User: The target is the S4 RNA-binding domain of tyrosine--tRNA ligase from Amoebophilus asiaticus.

Target sequence: EHMLDLVASTGFGIMFNSKGEVRRAIQEGSLSVNKEKITDPLQKPNLKLLQDKYLLVQRGKKHHYLIKV

Starting minibinder: SREIIASIWEKEEAERVFKAADSPERTVKIGNINVKVRTIRLGGEEYAVRLFTYKGRTYAVRSLPDNAEFVLEVVNDLQ

In silico complex, binder last:
Amino acid sequence: EHMLDLVASTGFGIMFNSKGEVRRAIQEGSLSVNKEKITDPLQKPNLKLLQDKYLLVQRGKKHHYLIKV
Amino acid sequence: SREIIASIWEKEEAERVFKAADSPERTVKIGNINVKVRTIRLGGEEYAVRLFTYKGRTYAVRSLPDNAEFVLEVVNDLQ
């Protein structure tokens, strides 16, 4: 599973409407996971959970999503 | 499985999201934080939008109504 797949599958229709939109957010430098900017859509996901239960996905400057794993 | 449990906005976006909600506002206390609460319906589901200020920064958290504890997660994680 690559980062593109994780983000697309988790928030489809809510965070992003397509894998293309996720890829563009990565290319623009606007996507972070667990406070780490994502620069390569094919990198493996960051598995370090906040408080051992959450991923934090940040899209752009001021909109974030908390995801239960 | 992974599911989105909250959406979080900061600063002016937080105010905009709270203003867009549908219900009269009320104030509750979550931990030591006074939180303004409104509701909004999205896709047939009701959500709470919780607006608060912590250490000079304004946040809005949208989640299912029963998930008020996510205010504390924002305080802990978005510093």

Model: All structures and outcomes here are computed predictions, and none has been confirmed by experiment.

User: The first round changes binder Ile4 to Val. What happens?

Model: Ile4, on the binder's first strand, rests against target Ile14, Met15 and Tyr65. With Val the modelled interaction gets stronger, and this variant becomes the running best. Val keeps Ile14 and Tyr65, while binder Arg2 gains hydrogen bonds to target Ser9 and Thr10. The smaller side chain, still well suited to a strand, may let the neighbouring loop settle closer.

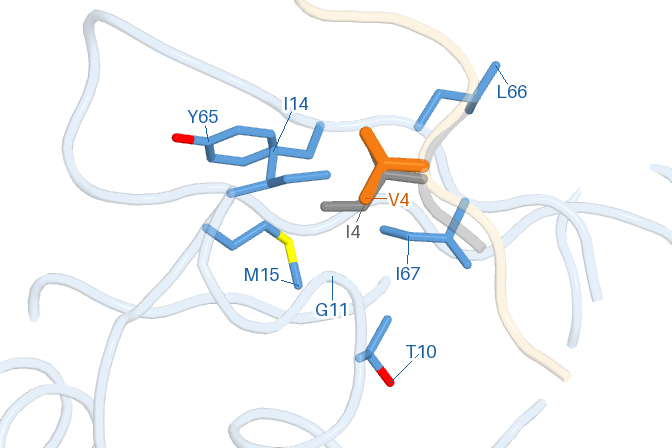
Binder Ile4 to Val, with the old side chain gray, the new one orange, and target residues including Ile14, Met15 and Tyr65 blue. Each close-up shows one of several predicted models, with close polar atoms joined by dashes; the discussion ignores those that don't recur across predictions.

User: What about Ala6 to Thr, further along that strand?

Model: Ala6 shares a backbone hydrogen bond with target Leu66. The substitution weakens the modelled interaction, so Ala stays. Thr keeps the bond and presses against Leu66, but binder Phe70 loses its contact there, among other shifts. A larger side chain probably crowds this spot.

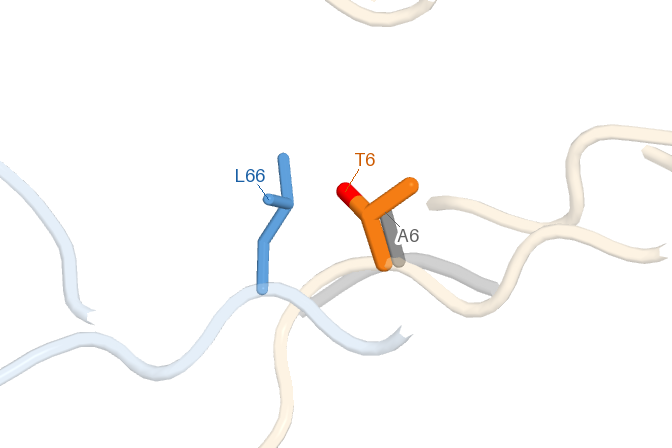
Binder Ala6 to Thr, beside target Leu66.

User: And Glu13 to Tyr, in the binder's first helix?

Model: Glu13 only grazes target Lys62. The modelled interaction is essentially unchanged, and Glu is retained. Tyr lies against Lys62, but binder Glu10 and Leu78 lose their contacts with target His64, so gains and losses may cancel.

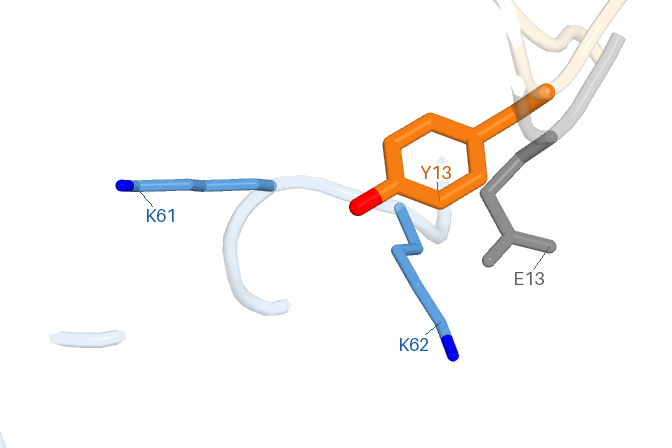
Binder Glu13 to Tyr, with target Lys61 and Lys62.

User: How does binder Ile8 to Lys fare?

Model: Ile8, in the first strand, touches target His64 and pairs with its backbone. The modelled interaction becomes much weaker, and the running best stands. The binder cannot be placed reliably, leaving no new contacts to interpret. One possibility is that a flexible, charged side chain fits poorly where a branched hydrophobic one supports the strand pairing.

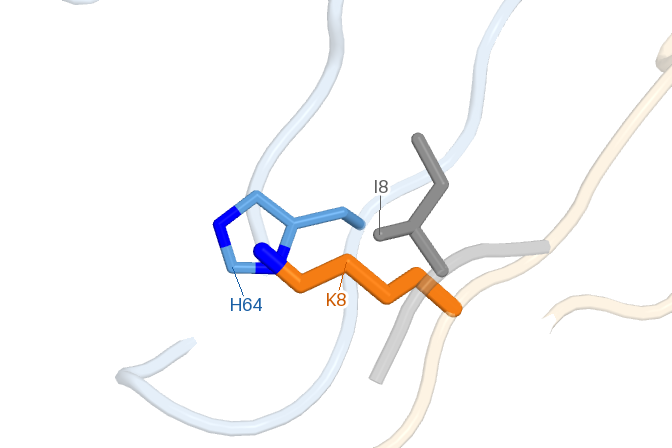
Binder Ile8 to Lys, near target His64.

User: What does Ile5 to Phe do on the same strand?

Model: Ile5 sits among target Tyr54, Leu66 and Lys68, with a backbone hydrogen bond to Leu66. Phe gives a weaker modelled interaction and is dropped. It keeps those partners, and nearby strand residues add contacts, but binder Arg2 loses its bond to target Ser9 and binder Asp77 leaves target Leu50. Accommodating the ring may shift the binder unfavorably.

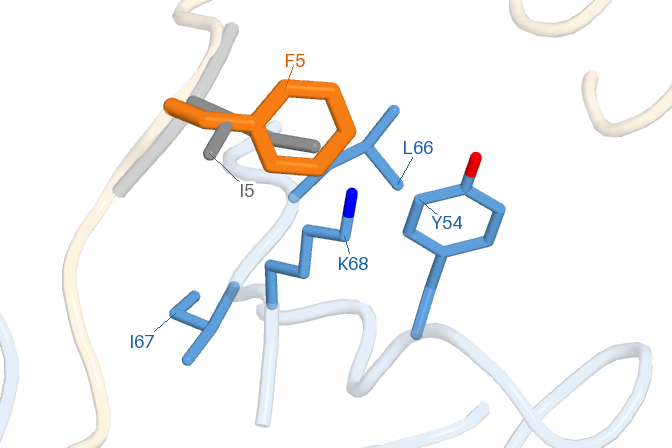
Binder Ile5 to Phe, among target Tyr54, Leu66, Ile67 and Lys68.

User: This round takes Phe70 to Tyr, in the binder's second helix. What follows?

Model: Phe70 leans on target Leu66. The modelled interaction strengthens, so Tyr70 joins Val4 in the running best. The ring now meets target Tyr54 instead. That aromatic pairing may fit better, with the hydroxyl suiting a partly exposed position, although no new hydrogen bond appears.

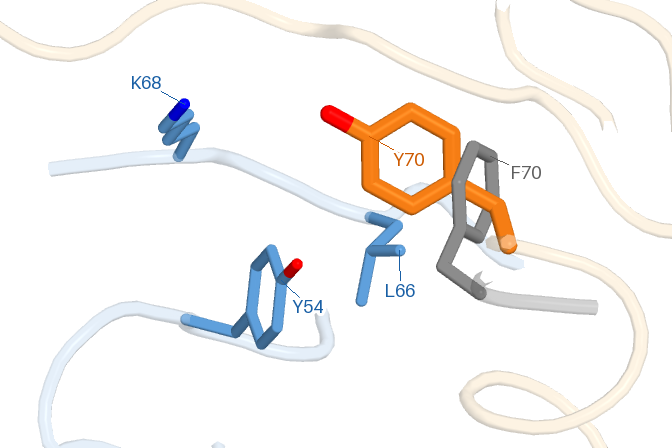
Binder Phe70 to Tyr, with target Tyr54, Leu66 and Lys68.

User: What about Arg2 to Asp, in the binder's opening loop?

Model: On the target, Arg2 forms a salt bridge with Glu1, hydrogen-bonds to Ser9 and Thr10, and lies against Leu6, Thr10, Ile67 and Val69. Asp makes the modelled interaction far weaker, so Arg remains. Only the packing with Thr10, Ile67 and Val69 survives. Asp is probably too short to span the site, and its negative charge is a poor match for Glu1.

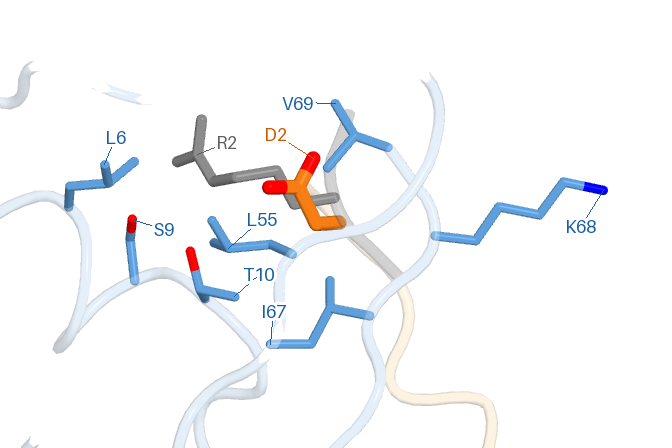
Binder Arg2 to Asp, with target Leu6, Ser9, Thr10, Ile67 and Val69.

User: And binder Ile8 to Leu?

Model: Ile8 meets target His64 through packing and a backbone hydrogen bond. The modelled interaction weakens sharply, and Ile is kept. Leu preserves both contacts, and only binder Glu10's hydrogen bond to His64 disappears, which hardly explains so large an effect. Ile branches next to the backbone, a strand-favoring shape that both Leu and Lys lack, and that may be what matters.

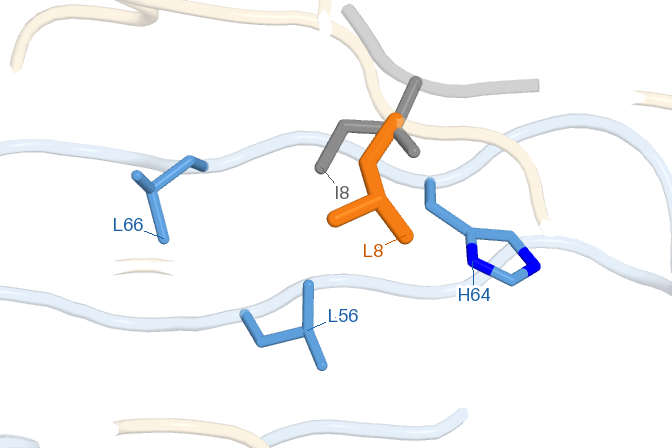
Binder Ile8 to Leu, near target Leu56, His64 and Leu66.

User: What happens with its neighbour, Trp9 to Ser?

Model: Trp9 rests on target His63. With Ser the modelled interaction is weaker, so Trp stays. Ser just brushes target Lys62, while binder Ser7 gives up its hydrogen bond and packing with His63 and touches target Tyr65. The broad Trp ring may both cover His63 and hold it within reach of Ser7.

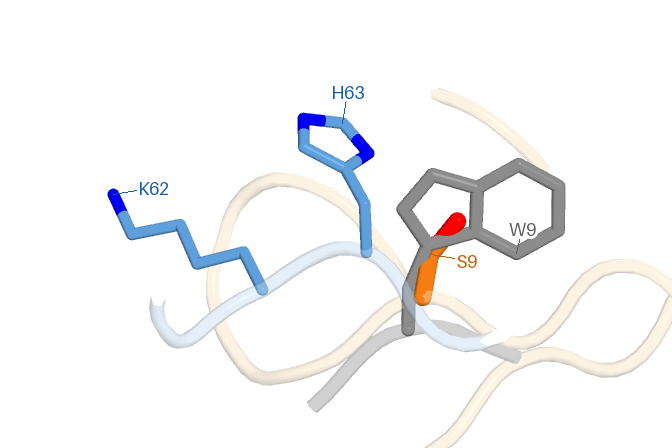
Binder Trp9 to Ser, beside target Lys62 and His63.

User: How about Asp77 to Ile, in the binder's second helix?

Model: Asp77 touches target Leu50 and makes a backbone hydrogen bond to target Lys35. A stronger modelled interaction results, and Ile77 is carried into the running best. It keeps both contacts and also reaches target Tyr54 and Leu56. This largely nonpolar patch likely prefers a hydrocarbon side chain to a carboxylate, which is costly to remove from water.

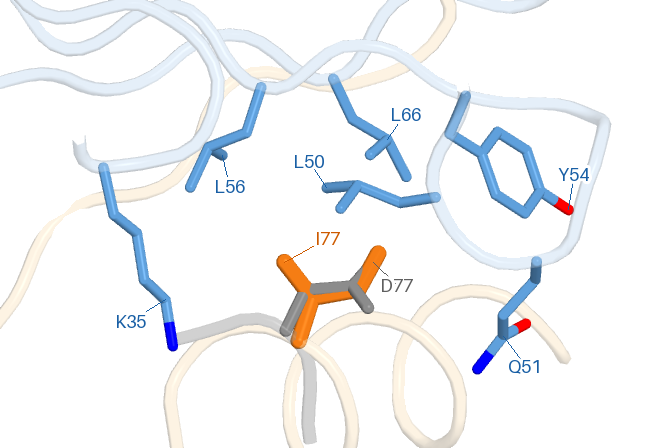
Binder Asp77 to Ile, with target Lys35, Leu50, Tyr54 and Leu56.

User: What does binder Ile5 to Leu give?

Model: Ile5 nestles against target Tyr54, Leu66 and Lys68. The modelled interaction gets weaker, and the substitution is set aside. Leu keeps the backbone bond to Leu66 but trades packing there for target Ile67. Binder Val4 also loses target Met15, which it touches in the running best. As with Phe, hydrophobicity alone seems unable to replace Ile's shape.

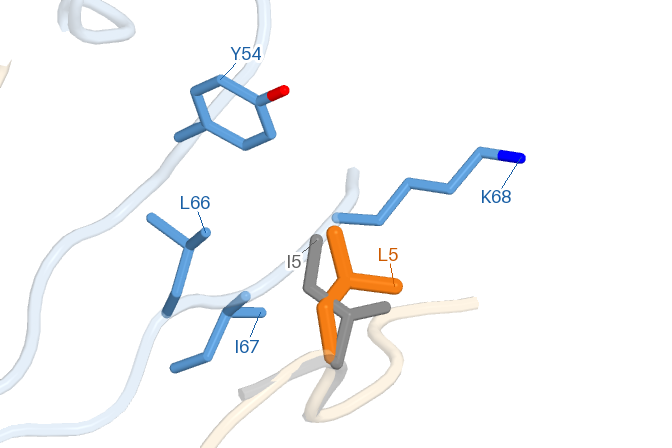
Binder Ile5 to Leu, among target Tyr54, Leu66, Ile67 and Lys68.

User: And binder Arg2 to Ile?

Model: Arg2 makes polar links to target Glu1, Ser9 and Thr10 while covering the nonpolar residues nearby. Ile leaves the modelled interaction much weaker and is not kept. It touches only target Val69, suggesting that a short hydrophobic side chain can replace neither Arg's reach nor its bonding.

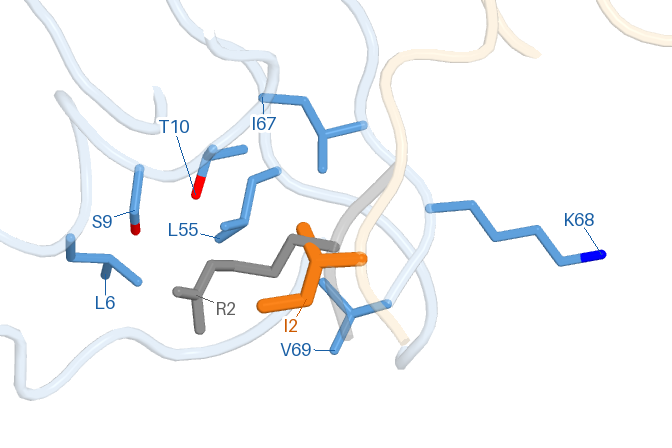
Binder Arg2 to Ile, with target Leu6, Ser9, Thr10 and Val69.

User: This round applies Ala6 to Thr to the running best that now carries Tyr70 and Ile77. What is the result?

Model: Ala6 still pairs with the backbone of target Leu66. Here the modelled interaction is far weaker, so Ala stays again. Thr retains the bond, binder Trp9 gains a hydrogen bond to target His63, and binder Ile77 reaches Leu66. These contacts do not explain the drop, though both Thr rounds are consistent with limited room here.

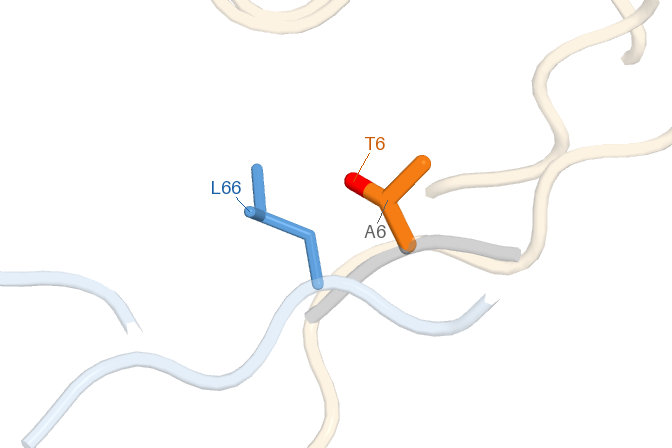
Binder Ala6 to Thr, next to target Leu66.

User: What about binder Arg2 to Val?

Model: Arg2 bonds with target Glu1, Ser9 and Thr10 and contacts target Leu6, Ile67 and Val69. The modelled interaction weakens greatly, leaving the running best as it is. Like Ile, Val touches Val69 alone, probably for the same lack of length and polar groups.

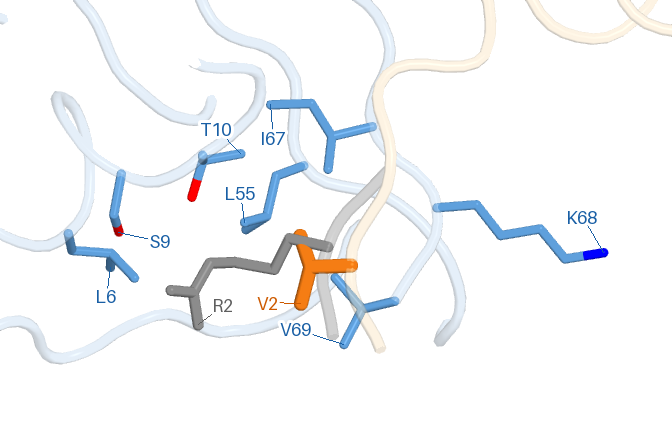
Binder Arg2 to Val, with target Leu6, Thr10, Ile67 and Val69.

User: How does Leu78 to Tyr fare, in the binder's second helix?

Model: Leu78 lies against target Leu56 and His64. The modelled interaction stays about level, and Leu is retained. Tyr keeps both partners and hydrogen-bonds to His64. However, binder Glu10 loses its own bond to His64, and binder Ile8 and Trp9 lose packing with target His64 and His63, respectively. The new bond appears merely to offset those losses.

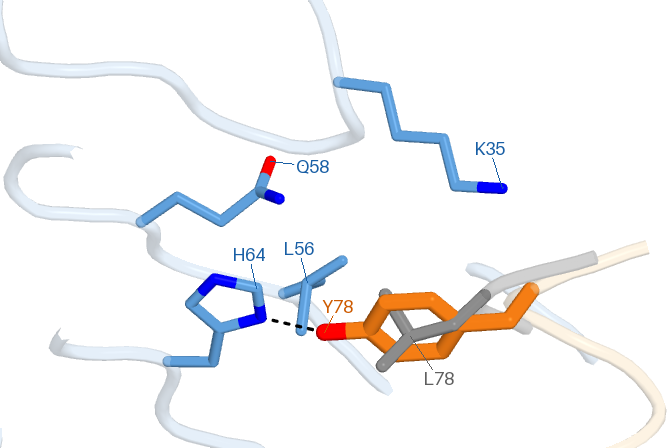
Binder Leu78 to Tyr, near target Lys35, Leu56, Gln58 and His64.

User: And binder Arg2 to Phe?

Model: Arg2 combines packing around target Leu6 and Ile67 with its salt bridge and hydrogen bonds. Phe makes the modelled interaction weaker, so Arg holds its place. The ring contacts target Leu6, Thr10, Leu55, Ile67 and Val69 but forms none of the polar links. Its broad coverage may explain why the loss is milder than with Asp, Ile or Val.

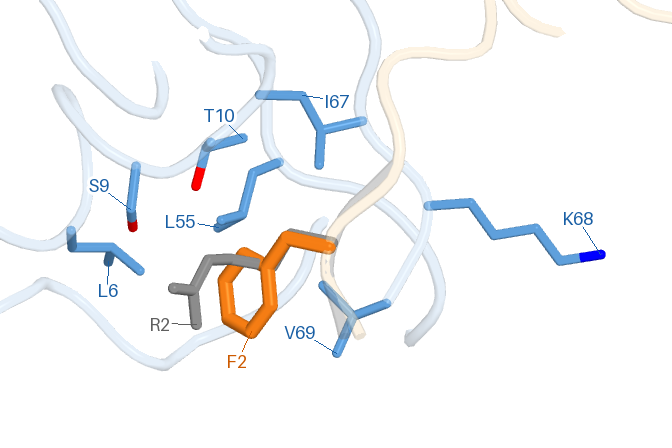
Binder Arg2 to Phe, with target Leu6, Thr10, Leu55, Ile67 and Val69.

User: What happens with binder Glu13 to Ala?

Model: In the running best, Glu13 rests against target Lys62. There is no appreciable change in the modelled interaction, and Glu stays. Ala scarcely reaches Lys62, which, together with the Tyr result, suggests that this contact contributes little.

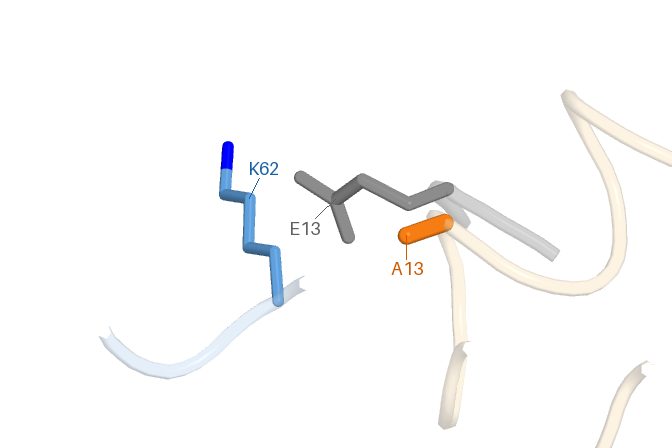
Binder Glu13 to Ala, beside target Lys62.

User: Which design is best overall?

Model: It combines Ile4 to Val, Phe70 to Tyr and Asp77 to Ile, and its modelled interaction is much stronger than the starting design's.

Final sequence: SREVIASIWEKEEAERVFKAADSPERTVKIGNINVKVRTIRLGGEEYAVRLFTYKGRTYAVRSLPDNAEYVLEVVNILQ

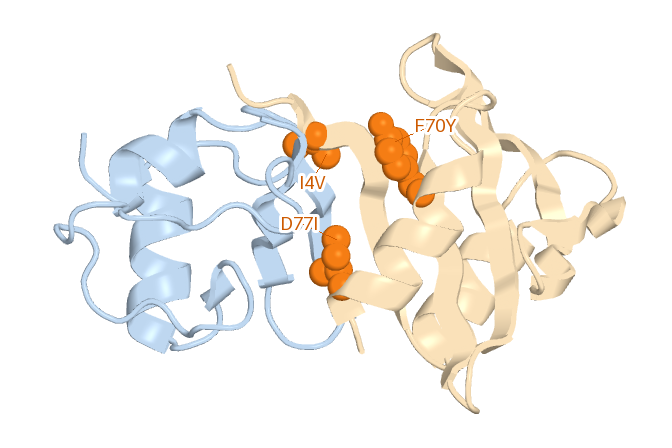
The whole final complex, with the target pale blue, the binder pale orange and the side chains that differ from the start as orange spheres.

User: What does this target want from a binder?

Model: The predictions favor a binder strand that pairs with the target backbone at His64, Leu66 and Lys68. Along that strand they prefer compact Val at position 4, Ile at 5 and 8, small Ala at 6, and a large ring at 9 against target His63. Just before it, Arg2 offers the length, charge and hydrogen bonding to engage target Glu1, Ser9 and Thr10. From the second helix, Tyr70 and hydrophobic Ile77 cover the patch around target Tyr54. Binder position 13 tolerates both Ala and Tyr, and 78 accepts Leu or Tyr.

The predictions argue against short or acidic residues at binder position 2, Phe or Leu at 5, Thr at 6, Lys or Leu at 8, and Ser at 9. Even a swap as conservative as Ile to Leu is disfavored at both strand positions where it is tried.